The chemical problem at this site is to pair with an exposed β-strand while covering the hydrophobic side chains on both its faces and accommodating the charges around them. The target is Response regulator B from Actinomycetes, possibly a single domain of it. All structures and effects described here are model predictions, and none has been checked by experiment.

Target sequence: MTRVLVVDDEPQIVRALRINLAARGYEVVTATTGAGALRAAAETRPDVVVLDLGLPDLDGVDVLAGIRGWLSVPVIVLSARTDSADKVGALDAGADDT

Starting minibinder: SLLEELRRRYPRYFESIRERRREKKIGGKRERILEFTFVAASGEPFTIYLLWEAENDEEPSEEALEIAFVAMMVRGERYYERLEEERRRQ

Predicted structure:
């Protein structure tokens, strides 16, 4: 069973993701802080991570780097248009080829 | 394609989707990045990135894509719900 770690501090988003992912047969583990996400990644070893960058305690890019210390699985990053987009901007540097 | 599949599954939620593919070194690892940028009728965009390690030229797994679609639907649903309410009000 594929395990998904959902990292988001917004309760409505977490609930919606858990419900929709569970309906499709995924096992969902949730974390509401960056520190919690790093602990959950190490303890549960998820197969996919959904990571919101607007976390209350840690820079989301630092959480991503920490997760990569344990896991090489796909990470889905949720970005807001504002400051979170700026932080993820280092991830989308313009490459000439596709 | 991913765009065709997204529009087929969720035609009411995604008015405009742009797909871009990039590679970038993050934390000493080479990451493949699939960027989805969504534009609501209000003109407010938001972006989702799907990252996976690029040891090979393989596509992301079907499970990673499905989870990304669910994330897109959940985060985009608030935009489209508000737009529908505004249309109904006049």
């Amino acid at each position: 069973m594929t395990r998904v770690l959902v990292v988001d501090d917004e309760p409505q988003i977490v609930r919606a993701l858990r419900i929709n992912l569970a309906a499709r047969g995924y096992e969902v583990v949730t974390a509401t802080t960056g520190a919690g996400a790093l602990r959950a990644a190490a303890e549960t070893r998820p197969d996919v991570v959904v990571l919101d960058l607007g976390l209350p305690d840690l820079d989301g890019v630092d959480v991503l780097a920490g997760i990569r210390g344990w896991l090489s699985v796909p990470v889905i990053v949720l970005s807001a248009r504002t400051d979170s987009a700026d932080k993820v901007g280092a991830l989308d540097a313009g490459a000439d080829d596709t | 394609s991913l765009l065709e599949e997204l529009r087929r599954r969720y035609p009411r939620y995604f008015e405009s989707i742009r797909e871009r593919r990039r590679e970038k070194k993050i934390g000493g690892k080479r990451e493949r990045i699939l960027e989805f940028t969504f534009v609501a009728a209000s003109g407010e965009p938001f972006t989702i990135y799907l990252l996976w390690e690029a040891e090979n030229d393989e596509e992301p797994s079907e499970e990673a894509l499905e989870i990304a679609f669910v994330a897109m639907m959940v985060r985009g649903e608030r935009y489209y719900e508000r737009l529908e309410e505004e249309r109904r009000r006049q």

Binder strand 3 pairs with the backbone of target V75, V77 and S79. On one side, binder helix 2 covers a patch around target L21, I76 and L78; on the other, strands 1 and 2 approach target R68, L91 and D92. Residues belong to the binder unless labelled as the target's. Each mutant is built on and compared with the baseline, meaning the best design so far.

The first mutant combines F46M and A64Y. F46, on strand 3, only grazes target S79, while A64, on helix 2, rests against target P74. Predicted binding is reduced, so the starting design remains the baseline. M46 is just as peripheral, whereas Y64 spreads over target V48, P74, V75 and I76 and hydrogen-bonds to the target backbone. W52 loses its contact with target P74, so the tyrosine may be displacing a neighbor.

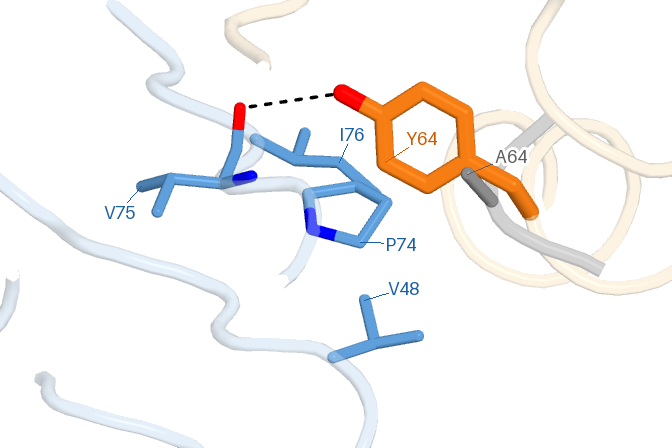
A64Y beside target V48, P74, V75 and I76, with the old side chain gray, the new one orange and target residues blue. Dashes in these pictures mark polar contacts in a single prediction; a bond that most other predictions lack is treated as absent in the text.

Next come I26F, F38V, T47V and L51M. I26, on strand 1, touches target L91, and F38 has no lasting contact. T47 and L51 pair with the target strand, with L51 also leaning on target V77. This mutant is predicted to bind more tightly, and all four mutations enter the baseline. F26 reaches target L64, A65, R68 and L91, M51 shifts onto target L64, and the strand pairing holds. Better coverage of that target helix is a plausible cause, though no mutation is isolated.

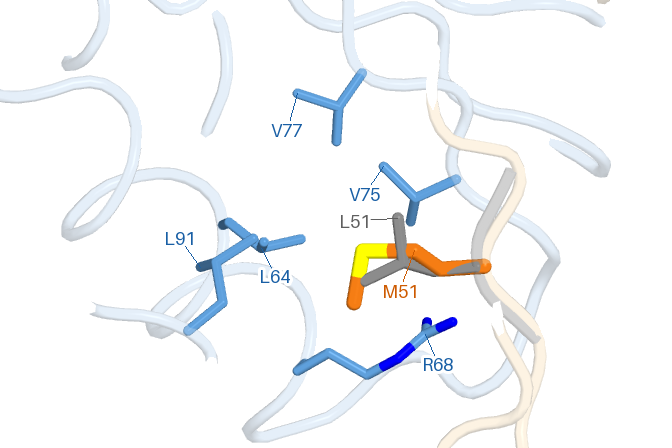
L51M among target L64, R68, V75, V77 and L91.

M51W and A64V enlarge the residues that sit against target L64 and P74, respectively. The pair is computed to be unfavorable and is dropped. W51 adds packing against target V75 and L91, and V64 still meets target P74, but F26 comes away from target R68. The indole may crowd the space it shares with F26.

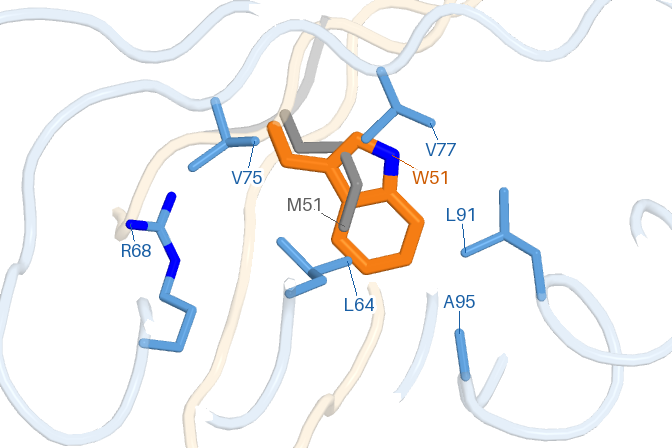
M51W with target L64, R68, V75, V77, L91 and A95.

V47E and I67T put polar groups in two different settings. V47 meets target S79 through its backbone, while I67 nestles among target V4, L21, Y26, V48 and I76. Predicted binding is essentially unchanged, and the baseline stays. E47 keeps the backbone bond, which needs no particular side chain. T67 lets go of target V4 and Y26, with surprisingly little net effect.

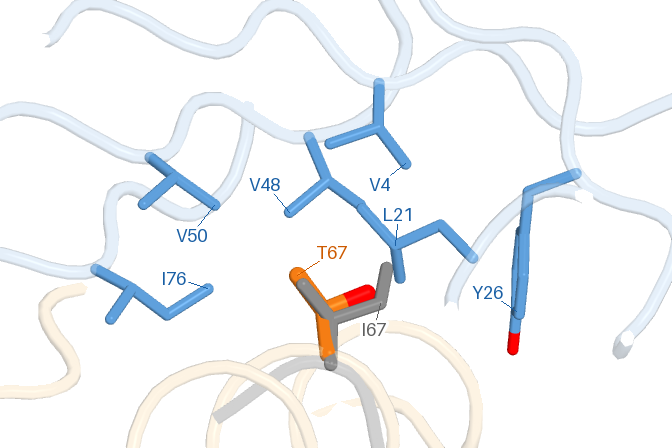
I67T in the patch formed by target V4, L21, Y26, V48, V50 and I76.

E23F and E66Y replace two glutamates with aromatics. E23, on strand 1, has no stable partner; E66, on helix 2, forms a salt bridge with target R24 and a hydrogen bond with target Y26. By the model, this mutant is less likely to bind, and it is set aside. F23 merely brushes the target's C-terminal loop. Y66 touches both old partners and hydrogen-bonds to target R24, but losing the charge pair may be costly.

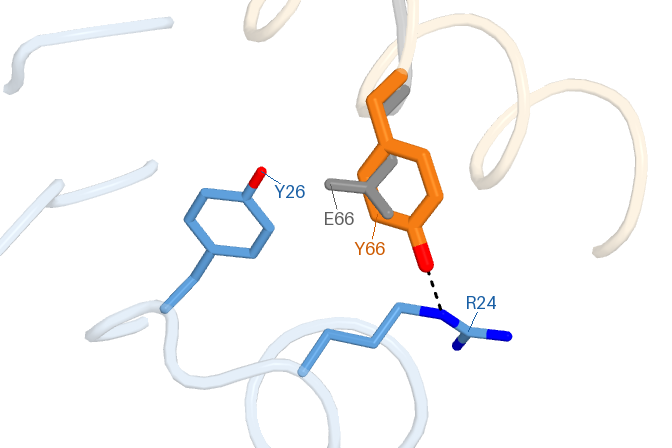
E66Y next to target R24 and Y26.

Another mutant carries M51V and V74M. M51 lies against target L64, and V74, on helix 2, against target I13, A16 and L17. Together they are predicted to be harmful, so neither is kept. V51 retains its backbone bond but falls short of target L64, while M74 trades target I13 for target N20. Either loss of hydrophobic contact could be responsible.

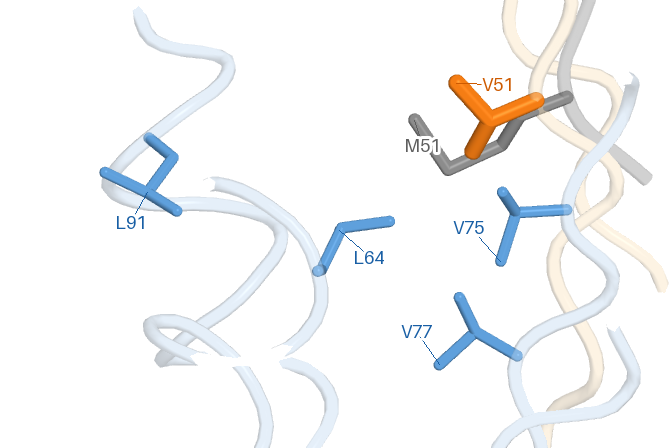
M51V with target L64, V75, V77 and L91.

P45Q, V47Y, M51Y and A64W arrive together. Beforehand, P45 skims target R81 and T82, V47 pairs with target S79, M51 touches target L64, and A64 touches target P74. The mutant is predicted to bind more weakly and is discarded. Q45 and Y47 both engage target R81, Y51 adds target V77, and W64 finds no new partner. F26 loses target L64, which again suggests that a ring at position 51 competes with it, although the other mutations may contribute.

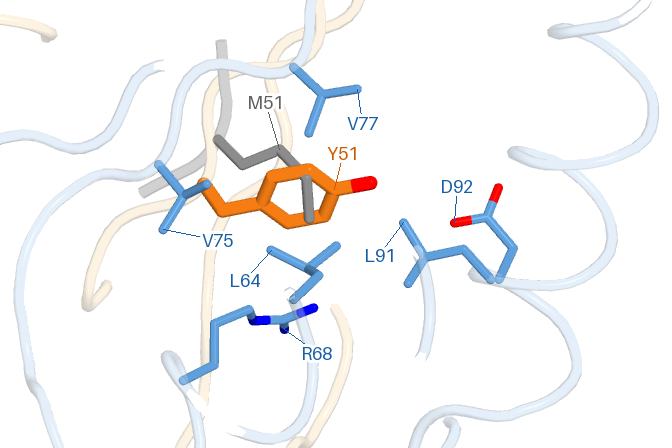
M51Y surrounded by target L64, R68, V75, V77, L91 and D92.

Y49F removes a hydroxyl and R78E reverses a charge. Y49, on strand 3, pairs with and lies against target V77. R78, on helix 2, forms a salt bridge with target E10 and also contacts target Q12 and I13. The combination is computed to be about neutral, leaving the baseline in place. F49 picks up target V88, while E78 sits near the like charge of target E10. The effects could cancel, or both could be small.

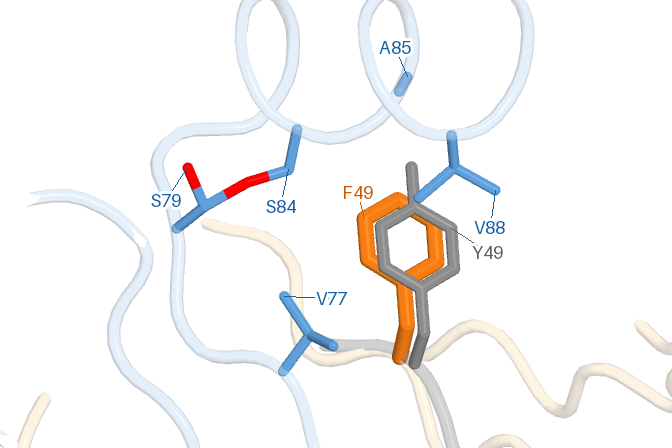
Y49F near target V77, S79, S84, A85 and V88.

R9N alters a helix 1 residue with no persistent target contact, and I67V trims the isoleucine in the hydrophobic patch around target L21 and I76. The mutations are predicted to be harmless, but bring no gain and are not retained. V67 reaches all the same target residues, so this patch seems to tolerate a side chain one carbon smaller.

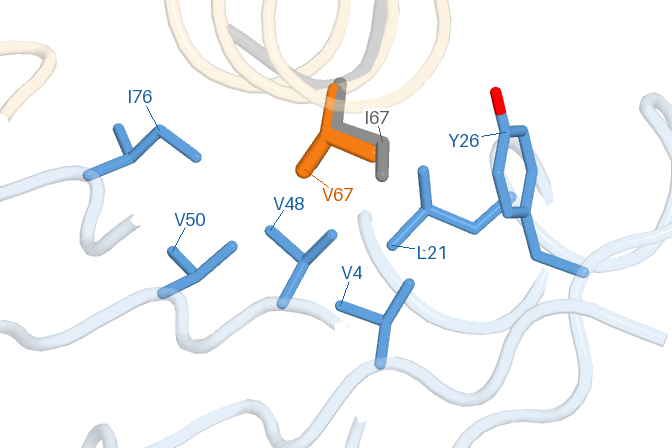
I67V facing target V4, L21, Y26, V48, V50 and I76.

I67V then appears with V47K, again starting from I67 in its patch and V47 paired with target S79. Predicted binding stays about level, and the baseline is unaltered. K47 preserves the backbone bond and V67 the patch contacts. Mutants with either charge at position 47 have now fared alike, suggesting that the backbone matters most there.

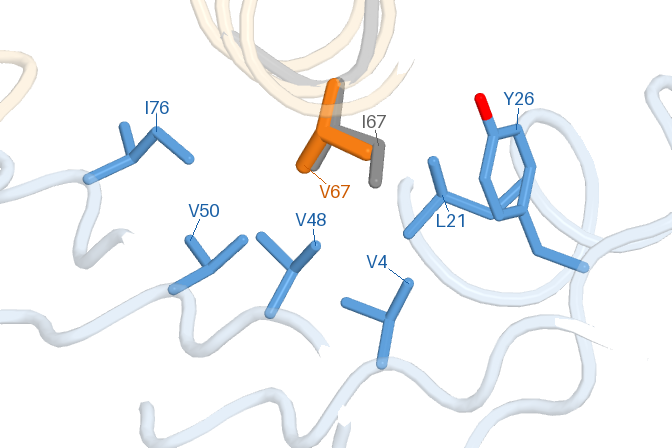
I67V, here from the mutant with V47K, among target V4, L21, Y26, V48, V50 and I76.

T37N and Y49R follow. T37, on strand 2, makes no regular contact with the target, and Y49 lies on target V77. Predicted binding is improved, and both mutations join the baseline. R49 keeps the backbone pairing, hydrogen-bonds to target S79 and forms a salt bridge with target D92; elsewhere, R82 pairs with target E10. Since N37 still has no partner, the arginine is the likelier contributor, perhaps because it supplies positive charge where E35 sits close to target D92.

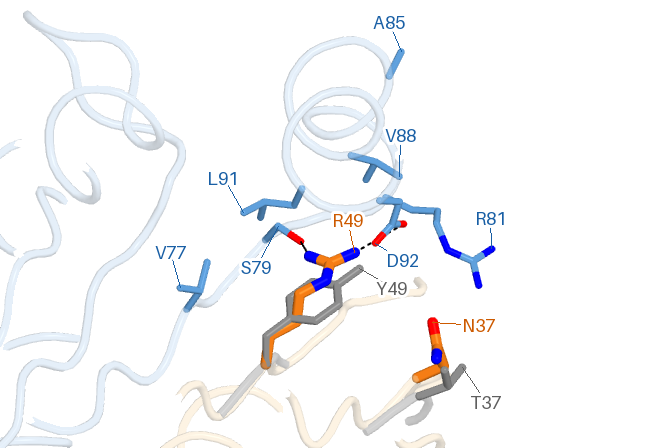
Y49R and T37N with target V77, S79, R81, A85, V88, L91 and D92.

The next mutant has E35K, F46L, I48Y and A68R. E35 is near the like-charged target D92, F46 lightly touches target S79 to R81, I48 rests on target L78, and A68 on target I76. Predicted binding is sharply reduced, and the set is rejected. K35 does gain a salt bridge with target D92, and L46 stays marginal. Y48 and R68 keep their predecessors' partners, but they bring bulk and polarity into a hydrophobic area, which probably outweighs the new charge pair.

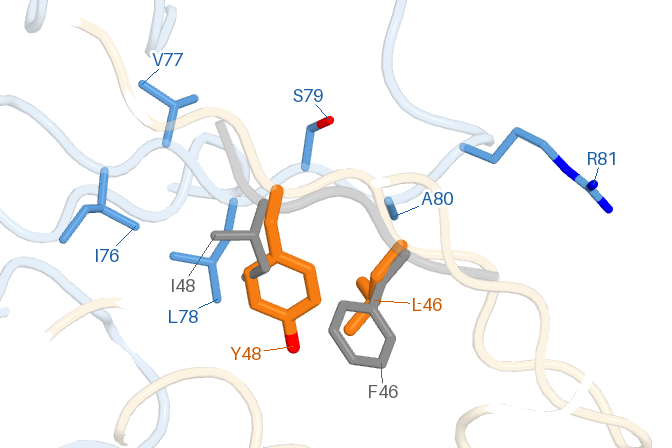
I48Y and F46L along target I76, V77, L78, S79, A80 and R81.

K24S and R78H replace two basic residues. K24, on strand 1, hydrogen-bonds to the backbone of target A90 and touches target L91 and G94, while R78 contacts target E10, Q12 and I13. The model finds binding about as likely as before, so the baseline stands. S24 bonds to the backbone of target L91 instead, and H78 stays against target Q12 and I13. Both salt bridges to target E10 disappear, though a new one between R20 and target D97 may compensate.

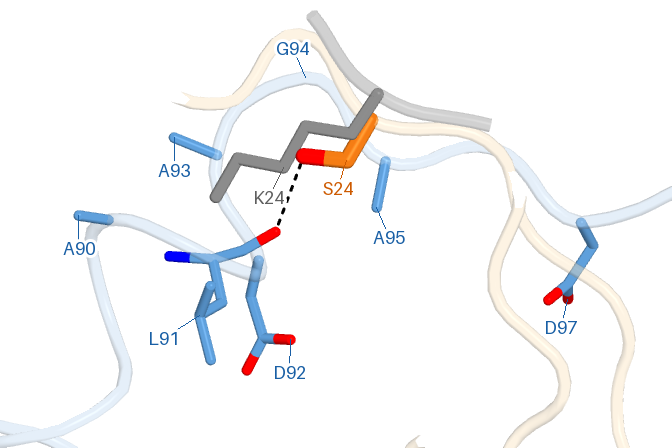
K24S beside target A90, L91, D92, A93, G94, A95 and D97.

R21K is combined with I48Y. R21, on strand 1, has no settled target contact, and I48 sits against target L78. This mutant is predicted to bind far more weakly and is not carried forward. K21 gains a backbone bond with target T98, and Y48 still touches target L78, so the contacts alone do not explain the drop. I48Y is common to both large losses, which points to a poor fit for tyrosine here.

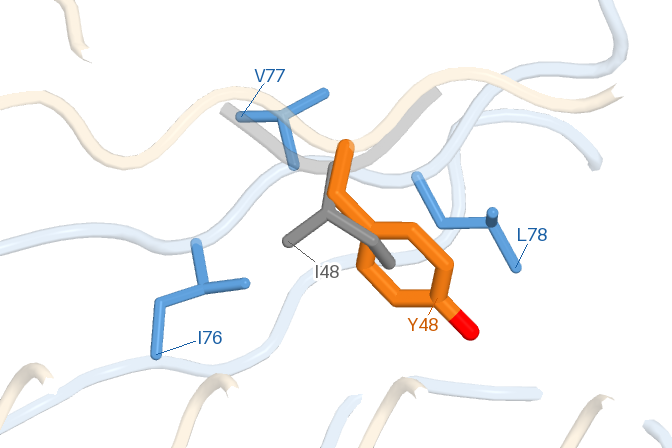
I48Y against target I76, V77 and L78.

A71V and R75V lie a turn apart on helix 2. Both original residues touch target L78, and R75 also forms a salt bridge with target D52. The pair is computed to be favorable and becomes part of the baseline. V71 reaches target V50, while V75 stays on target L78 without the salt bridge. Compact nonpolar side chains may suit this hydrophobic surface better. Strand 1 also gains bonds from R20, R21 and R22 to the target's D97 and T98, which could share the credit.

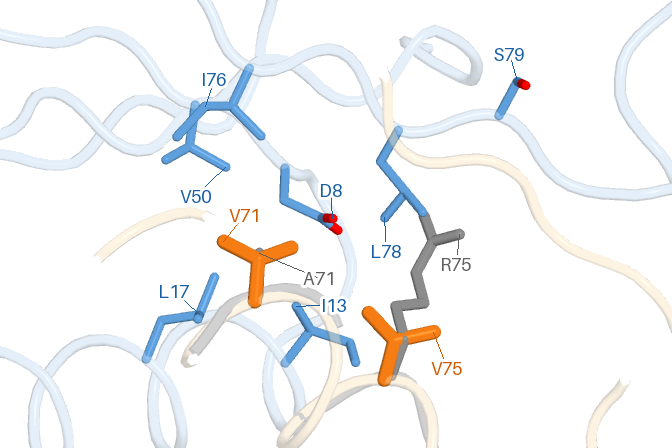
R75V and A71V with target D8, I13, L17, V50, I76, L78 and S79.

V47S and R78Q introduce neutral polar side chains. V47 pairs with target S79, and R78 now hydrogen-bonds to target Q12 and touches target I13. There is no appreciable change in predicted binding, and neither mutation is adopted. S47 maintains the pairing, and Q78 keeps only target I13, consistent with both positions being permissive.

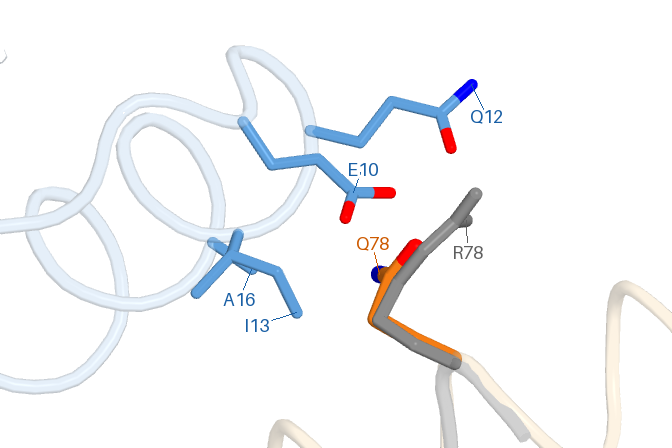
R78Q near target E10, Q12, I13 and A16.

The best design overall carries I26F, T37N, F38V, T47V, Y49R, L51M, A71V and R75V. By the model it is far more likely to bind than the starting design, and its interface is predicted with confidence.

Final sequence: SLLEELRRRYPRYFESIRERRREKKFGGKRERILEFNVVAASGEPFVIRLMWEAENDEEPSEEALEIAFVVMMVVGERYYERLEEERRRQ

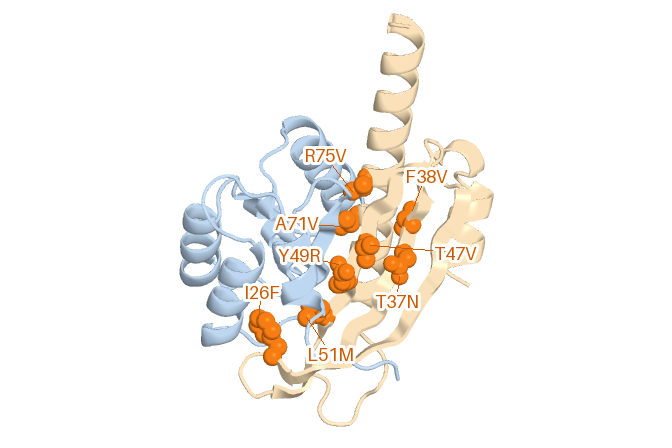
The whole final complex, with the target pale blue, the binder pale orange and side chains that differ from the start as orange spheres.

For this target, the predictions favor a strand whose positions 47, 49 and 51 pair with the backbone of target S79, V77 and V75, with well-fitted hydrophobic packing on both sides. On one side, that means phenylalanine at 26 and a flexible methionine at 51 against target L64, with arginine at 49 reaching target D92 and basic residues on strand 1 meeting the target's acidic tail. On the other, it means isoleucine at 48, alanines at 64 and 68, isoleucine or valine at 67, and valines at 71 and 75, bordered by glutamate at 66 near target R24 and Y26. Positions 47 and 78 appear to accept varied side chains.

Because the mutations come in groups, these preferences are inferences. The strongest warning is against tyrosine at 48. The predictions also discourage aromatics or valine at 51 and larger residues at 64 and, less certainly, arginine at 68, tyrosine at 66 and methionine at 74. They favor side chains that fit alongside their neighbors over those that simply touch more of the target.